# Nanobody mutations at a mixed surface of ERCC4

This site on ERCC4, from Comamonadaceae, posed a problem of mixed chemistry: nonpolar side chains lay among acidic residues and exposed backbone groups, and a binder had to cover the former without leaving the latter short of polar partners. All structures here were computed, and the binding outcomes were predicted from them rather than measured.

Target sequence: MAGKFPISVDMREQRSGVTQILERSQVVSVEYVELAVGDFVLSHDVVVERKEATDMINSILDRRLFGQVAQMKANYTRPIILIEGDIFNTRSAINPDALRGALSWLTVIEGVGLLHSRSAAETASFIEVATRHAQEGLGYDNPLRGSKPKDLAVLAHFAVEGLPGCGPGTAKKLLGHFGSAERVFAASVDELCAVKGIGRKTADQIRELLSFTVARS

Starting nanobody (VHH): DVQLVESGGGLVQPGGSLRLSCAASGRDFSSRSMGWFRQAPGKAREFVVAILGRGGGDDAVSLEGRFTISRDNAKNTVYLQINSLRPEDTAVYYCASILFASRRLIGRPSQYQYWGQGTLVTVSS

This is the structural model for those sequences.
């Protein structure tokens, strides 16, 4: 079916309100799978564990959350916990500091994505958007580096600073010695070592990069 | 609802090469992770090679370098190239599929939801 993004949904989630909405989605198509961890797999990298507020609290109290997070991180590079409902406004007697501690542990220590949703409809809407991002991205390749300088003199330094072991000081020495980025990139190990502050180890790393042949498509 | 049909098995001499094919039906083929497994008589099913689907960067994981996997998304087909065949390669070879495989568990048969019927490869002089 053209235009829809497939997602894997755990069999145990099949009768939830979220899944019923997703089955009618014009954005995603649902395939049910027995997942070892997580509720929704949006790509090879992105997994979402949906926890209703009471389930979140229970998983903190019985320590299941910690094992679930470890499993998610072992299998996916972008795990997300989505809390549906308000965990600070339940009938549980859990200490609010324990809740804050768990949320801080998730985000600050483990680096896990944390999202809140008020309803199954909002959860479904998040899944649709996150799936588009996970499978299509933002419609362009992300650059490895941020903005580039516009002035050529600065841009030459910027280019040389991309070499292994080459911070701003080293790049200045290289450009001062060779006169241009072209000449720096063409220099042999012996020529690089002639520059004060450049040892053979750094020169070898530079030449290893510059002679590396990428797989041709 | 995916169906997988393997072909290309047969009798080959040691040192030869063989290419197996797996034709897949159903939707979203380009997104699916595909794997090859084998099972010799009296032994457990063994991982051979797998390739991730779209978003997985054409990453392939192989038992050894003699096994190469490739896919043709226009034909909904995945291939297993076996080079330098040895008698221990004698087995039934199975194609397997799942939408998104975990990279760390891609070699586990339990990660795959759909399986073909298998094609027999016999390596004998």
């Amino acid at each position: 079916m053209a235009g829809k993004f497939p997602i894997s949904v755990d069999m145990r989630e099949q009768r939830s309100g979220v899944t019923q909405i997703l089955e009618r989605s014009q954005v995603v198509s649902v395939e049910y799978v027995e997942l070892a961890v997580g509720d929704f797999v949006l790509s090879h990298d992105v997994v979402v564990e949906r926890k209703e507020a009471t389930d979140m609290i229970n998983s903190i109290l019985d320590r299941r959350l910690f094992g679930q997070v470890a499993q998610m991180k072992a299998n996916y590079t972008r795990p997300i916990i989505l809390i549906e409902g308000d965990i600070f406004n339940t009938r549980s007697a859990i200490n609010p500091d324990a809740l804050r501690g768990a949320l801080s542990w998730l985000t600050v220590i483990e680096g896990v994505g944390l999202l809140h949703s008020r309803s199954a409809a909002e959860t479904a809407s998040f899944i649709e958007v996150a799936t588009r991002h996970a499978q299509e991205g933002l419609g362009y390749d992300n650059p490895l580096r941020g903005s580039k300088p516009k002035d050529l003199a600065v841009l030459a330094h910027f280019a040389v600073e991309g070499l292994p072991g080459c911070g701003p000081g080293t790049a200045k020495k290289l450009l001062g010695h060779f006169g241009s980025a072209e000449r720096v990139f063409a220099a042999s190990v012996d020529e690089l070592c002639a520059v004060k502050g450049i040892g053979r180890k750094t020169a070898d790393q530079i030449r290893e990069l510059l002679s590396f042949t990428v797989a041709r498509s | 609802d995916v169906q997988l049909v393997e072909s290309g098995g047969g009798l080959v001499q040691p040192g030869g090469s063989l290419r197996l094919s797996c034709a897949a039906s159903g939707r979203d083929f380009s997104s699916r992770s595909m794997g090859w497994f084998r099972q010799a008589p009296g032994k457990a099913r063994e991982f051979v090679v797998a390739i991730l689907g779209r978003g997985g960067g054409d990453d392939a994981v192989s038992l050894e370098g003699r096994f190469t996997i490739s896919r043709d998304n226009a034909k909904n087909t995945v291939y297993l190239q076996i080079n330098s065949l040895r008698p221990e390669d004698t087995a039934v070879y199975y194609c397997a599929s799942i939408l998104f495989a975990s990279r760390r568990l891609i070699g586990r048969p339990s990660q795959y939801q759909y399986w073909g019927q298998g094609t027999l490869v016999t390596v004998s002089s």

Numbering is sequential along each chain, not by an antibody scheme. Each round mutated the reference, meaning the best design so far.

## Round 1: G55P, R104Q, L105I

The G55P, R104Q, L105I variant lost predicted affinity and was dropped. In CDR3, the new residues still only grazed the target around N75, while P55 in CDR2 lost its light touch on target H44. The binder shifted, and its R54 gained a salt bridge to target D45, so the contacts did not readily explain the loss.

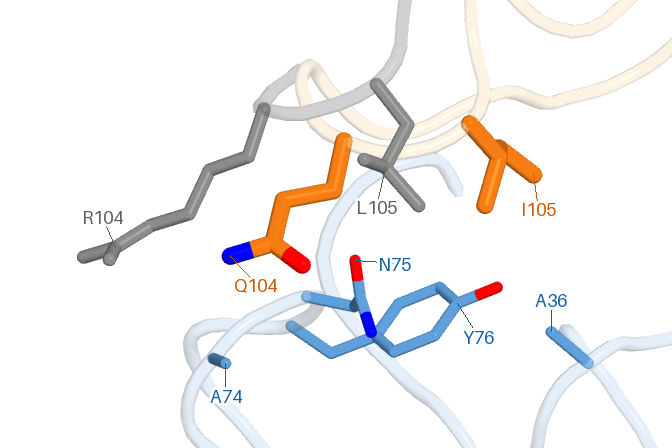
R104Q and L105I, with old side chains in gray, new ones in orange, and target A74, N75 and Y76 in blue. Dashes in these pictures mark polar contacts in a single prediction; the text counts only contacts that most of the models share.

## Round 2: R27T, S31V, S102D

Checked in silico, R27T, S31V and S102D looked like a large downgrade. No reliable complex emerged. The two CDR1 residues had been peripheral, whereas CDR3 S102 had hydrogen-bonded to target N75, so a charge placed there may have been costly.

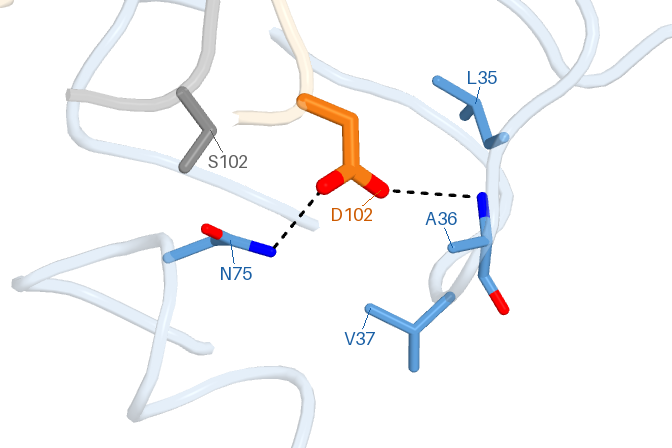
S102D near target L35, A36, V37 and N75.

## Round 3: S31L, G56L, F100N

The predicted effect of S31L, G56L and F100N on binding was strongly negative. The binder could not be placed with confidence. Its F100 had covered target V41 through H44, and a small polar amide probably could not replace that ring. The other two positions had made only glancing contact.

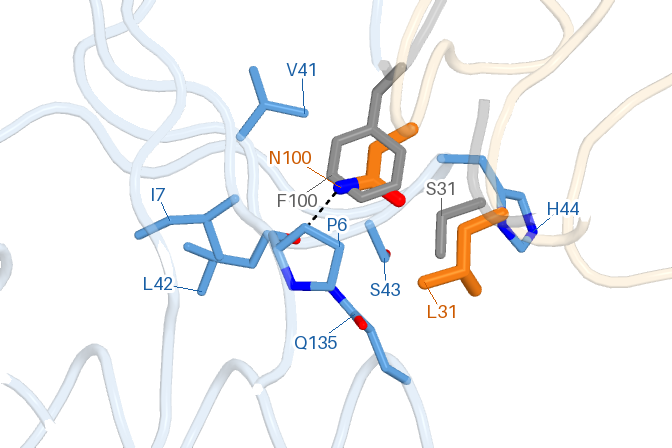
F100N and S31L near target P6, I7 and V41 through H44.

## Round 4: L99R, A101Q, Q113M

The L99R, A101Q, Q113M variant lost much of its predicted affinity, and its placement was uncertain. In CDR3, L99 had rested against target P6, I7 and E31, and Q113 had hydrogen-bonded to the backbone of target Y32. Arginine may have brought charge into a partly nonpolar patch, while methionine lacked glutamine's hydrogen-bonding amide.

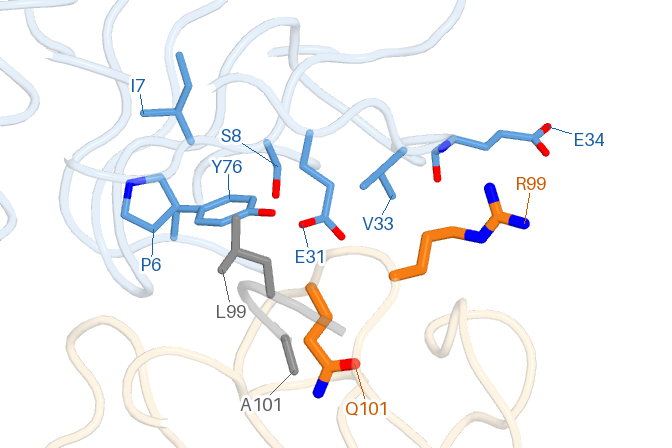
L99R and A101Q laid onto the reference pose, near target P6, I7, E31 and Y76.

## Round 5: S33L, F100Y, Y114Q

In the model, S33L, F100Y and Y114Q looked like a wash, and the reference stood. Binder Y100 kept the ring's packing and added hydrogen bonds to target Q135 and the P6 backbone. Binder Q114 gave up a hydrogen bond to target E31, and L33 stayed marginal. Gains and losses may have cancelled.

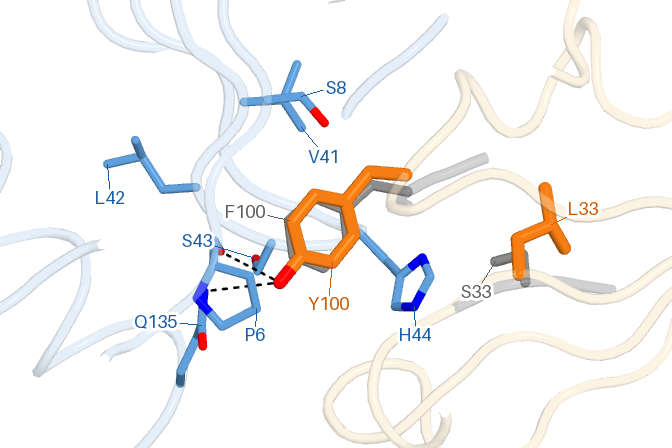
F100Y and S33L near target P6, V41, H44 and Q135.

## Round 6: R54S, L99Y, Y114W

The computed effect of R54S, L99Y and Y114W on binding was strongly negative. No dependable pose remained. Binder L99 and Y114 had both leaned on target E31, so enlarging them may have crowded it. Binder R54 had hardly reached the target.

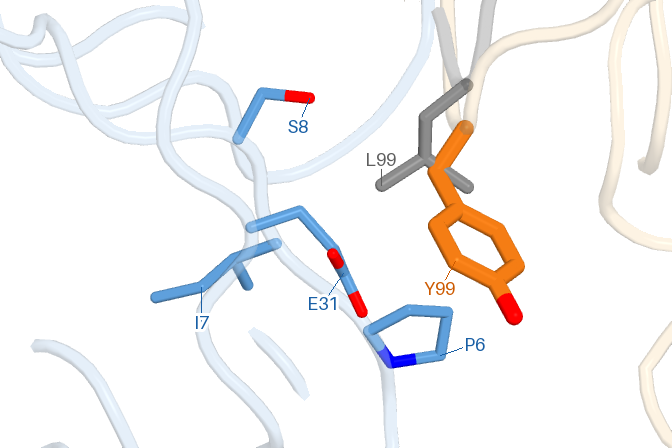
L99Y near target P6, I7, S8 and E31.

## Round 7: R27P, L99Q, L105K

The R27P, L99Q, L105K variant lost predicted affinity, leaving the starting design as the reference. Its binding mode was unresolved. Of the replaced residues, only L99 had packed firmly, which suggested that polar glutamine suited target P6 and I7 poorly.

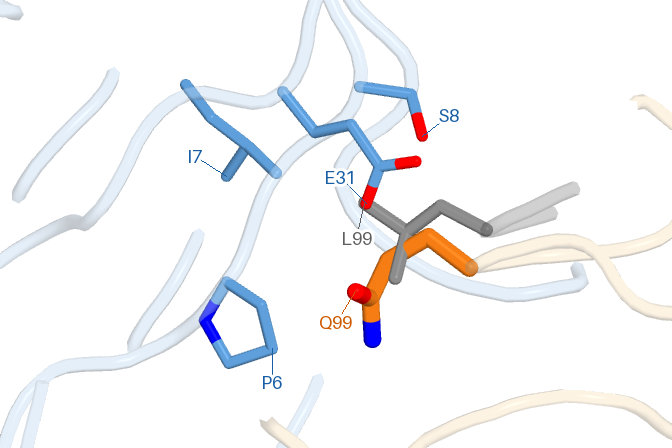
L99Q near target P6, I7, S8 and E31.

## Round 8: S33A, L52I, G55R

Checked in silico, S33A, L52I and G55R looked like an upgrade, and all three entered the reference. In CDR2, R55 reached target E136, packing against it and hydrogen-bonding to its backbone. Binder I52 still lay against target H44, which A33 merely brushed.

The pose also shifted. Binder S31 gained a backbone hydrogen bond to target H44, binder R54 a salt bridge to target D45, and binder L105 packing against target N75. The wider footprint plausibly explained the gain, though no single mutation could be credited.

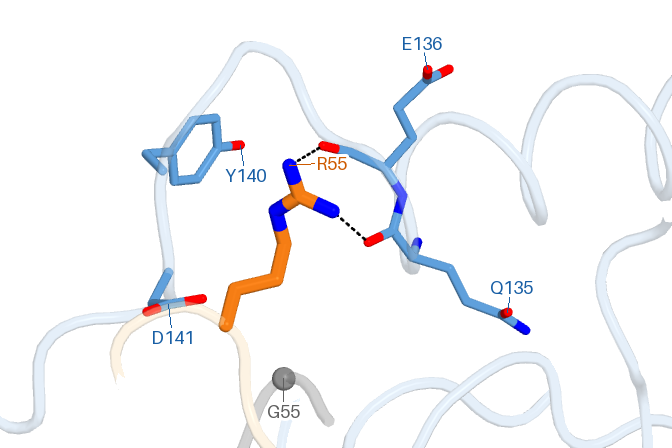
G55R near target Q135, E136 and Y140, with the old binder laid onto the new pose.

## Round 9: A33S, G56N, F100I

The predicted effect of A33S, G56N and F100I on binding was strongly negative. Binder I100 no longer reached target P6 or L42, and neighbouring loops lost contacts with target P6, H44 and D45, although others formed. Binder positions 33 and 56 stayed marginal, suggesting that a branched side chain filled the ring's place poorly.

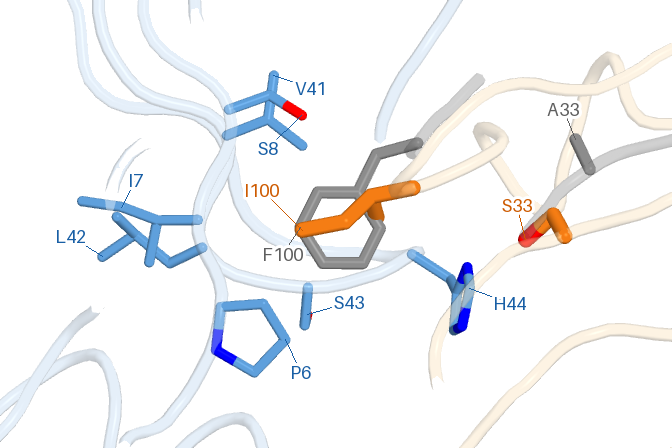
F100I and A33S near target P6, I7 and V41 through H44.

## Round 10: R54P, A101H, S102L

The R54P, A101H, S102L variant lost predicted affinity heavily. The replaced residues had supplied, respectively, a salt bridge to target D45 and hydrogen bonds to target H44 and N75, and all were lost. Binder L102 packed more widely and R103 took up target D45, but this apparently did not compensate.

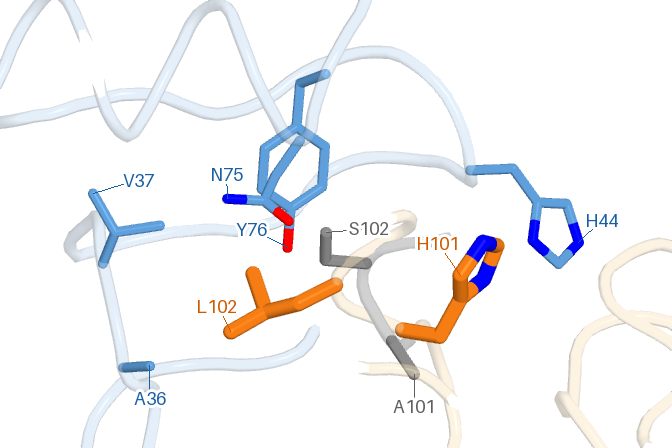
S102L and A101H near target H44, N75 and Y76, with the old binder laid onto the new pose.

## Round 11: A33Y, R55Q, G56V

When modelled, A33Y, R55Q and G56V looked like a major downgrade. Binder Y33 gained packing against target H44, but Q55 let go of target E136 and V56 found no partner. CDR2 also lost its bonds to target H44 and D45, perhaps because the added bulk displaced the loop.

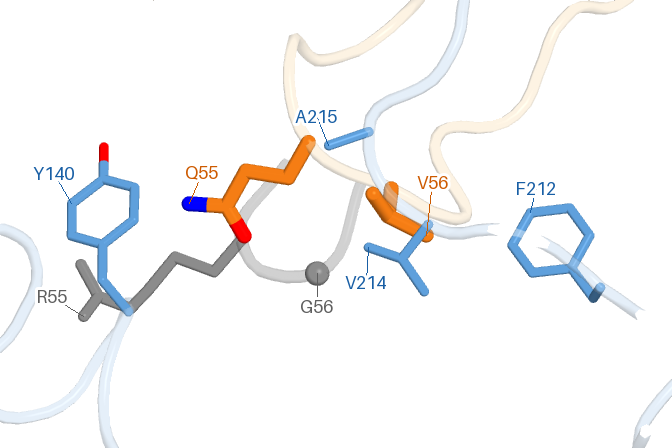
R55Q and G56V with target Y140, F212 and V214, the old binder laid onto the new pose.

## Round 12: R32K, L99K, F100H

The computed effect of R32K, L99K and F100H on binding was strongly negative. No trustworthy complex resulted. Lysine could in principle have kept binder R32's salt bridge to target E31, so making both nonpolar CDR3 residues polar seemed the likelier cause.

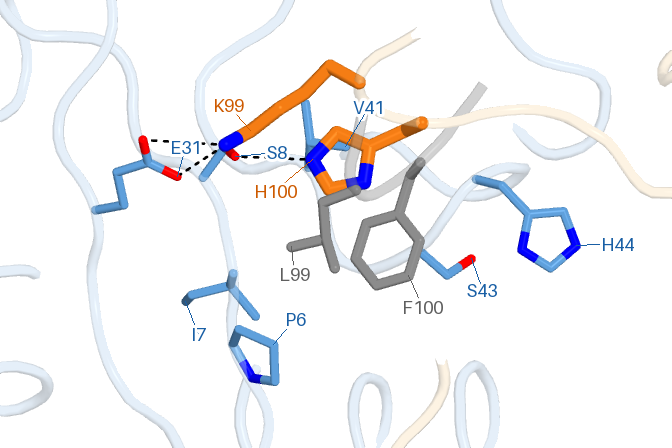
F100H and L99K near target P6, I7, E31 and V41.

## Round 13: D28E, F100L, S102F

The D28E, F100L, S102F variant fell far in predicted affinity and had no settled pose. It kept an acid at a position near target E31, removed the ring covering target V41 through H44, and put bulk where serine had bonded to target N75. Any of these could have contributed.

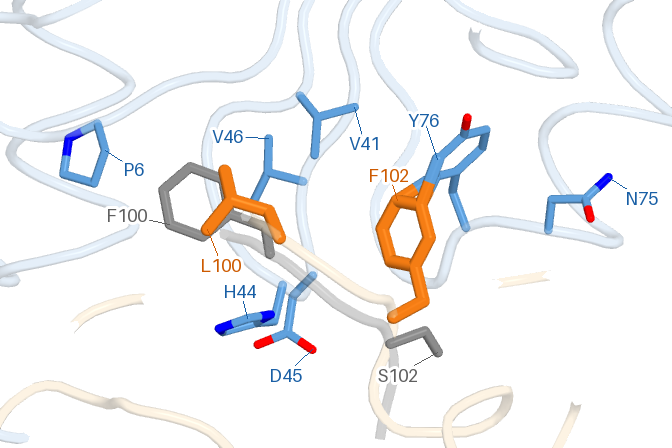
F100L and S102F near target V41, H44, N75 and Y76.

## Round 14: D28Y, G56D, Q111A

Checked in silico, D28Y, G56D and Q111A looked like an upgrade on the round 8 reference, and all were carried forward. In CDR1, Y28 removed a negative charge near target E31 and packed against target S29 as well as P6. This was a plausible source of the gain, though not an isolated one, and binder D56 and A111 made no lasting contact. Elsewhere, binder R104 gained contacts with target N75 and Y76, while binder R55 lost its hydrogen bond and S102 its packing.

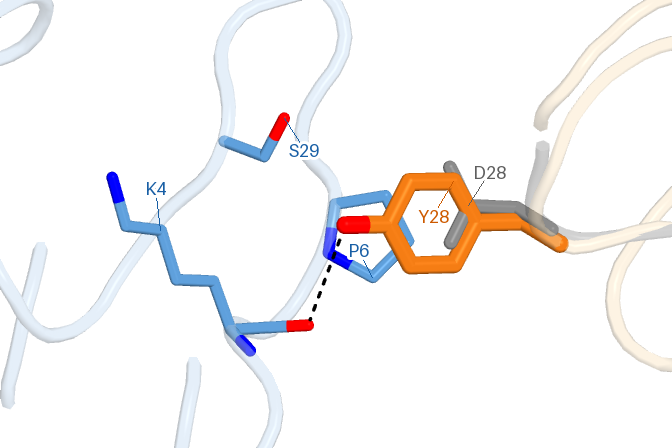
D28Y near target K4, P6 and S29.

## Round 15: Y28Q, R108Y, Q113E

The predicted effect of Y28Q, R108Y and Q113E on binding was strongly negative, and the binder's position became uncertain. All three replaced residues had been engaged: Y28 with target P6 and S29, R108 with target N75, and Q113 with target Y32 and V33. The loss could not be assigned among them.

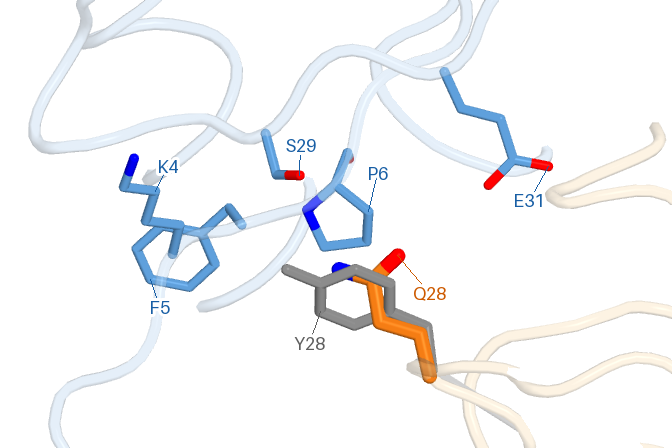
Y28Q laid onto the reference pose, near target P6, S29 and E31.

## Round 16: G53I, R54K, R104K

The G53I, R54K, R104K variant roughly kept its predicted affinity and was not adopted. Binder I53 preserved the backbone hydrogen bond to target H44. Binder K54 traded the salt bridge with target D45 for packing against H44, and binder K104 still bonded to target K73 but not Y76. New contacts with target S8, E31 and E34 may have offset these and other losses.

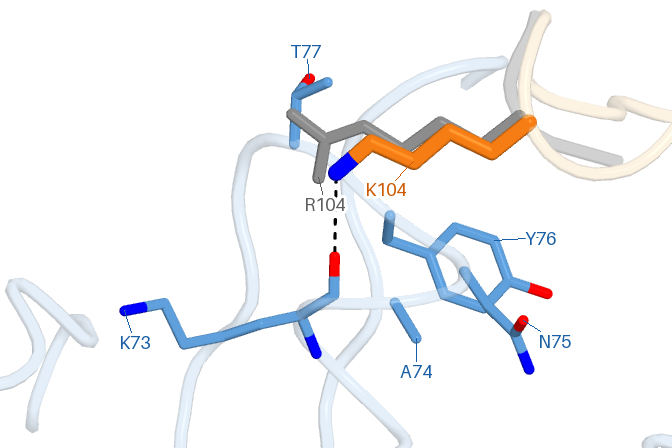
R104K near target K73 through T77.

## What the target favored

The round 14 design was the best overall, with predicted binding far better than at the start. It carried D28Y, S33A, L52I, G55R, G56D and Q111A.

Final sequence: DVQLVESGGGLVQPGGSLRLSCAASGRYFSSRAMGWFRQAPGKAREFVVAIIGRRDGDDAVSLEGRFTISRDNAKNTVYLQINSLRPEDTAVYYCASILFASRRLIGRPSAYQYWGQGTLVTVSS

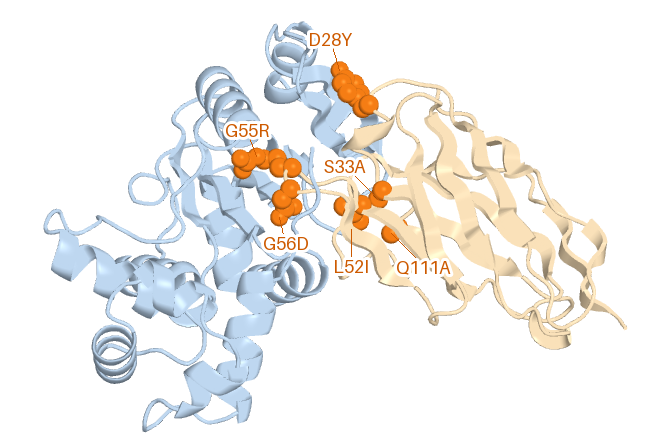
The final complex, with the target pale blue, the binder pale orange and side chains changed from the start as orange spheres.

The predictions favored a nonpolar CDR3 core, with leucine at 99 against target P6 and I7, and phenylalanine or possibly tyrosine at 100 over target V41 through H44. They favored small residues at binder 101 and 102, hydrogen-bonding to target H44 and N75. Around this core, they favored an aromatic at binder 28, arginines at binder 32 and 55 facing target E31 and E136, and hydrogen-bond donors at binder 104 and 108 near target N75. The salt bridge to target D45 appeared replaceable.

The changes to avoid were polar or larger residues at binder 99, aliphatic or small polar ones at 100, bulk or charge at 102, and an acid near target E31. Because mutations always came in groups, each of these preferences remained an inference.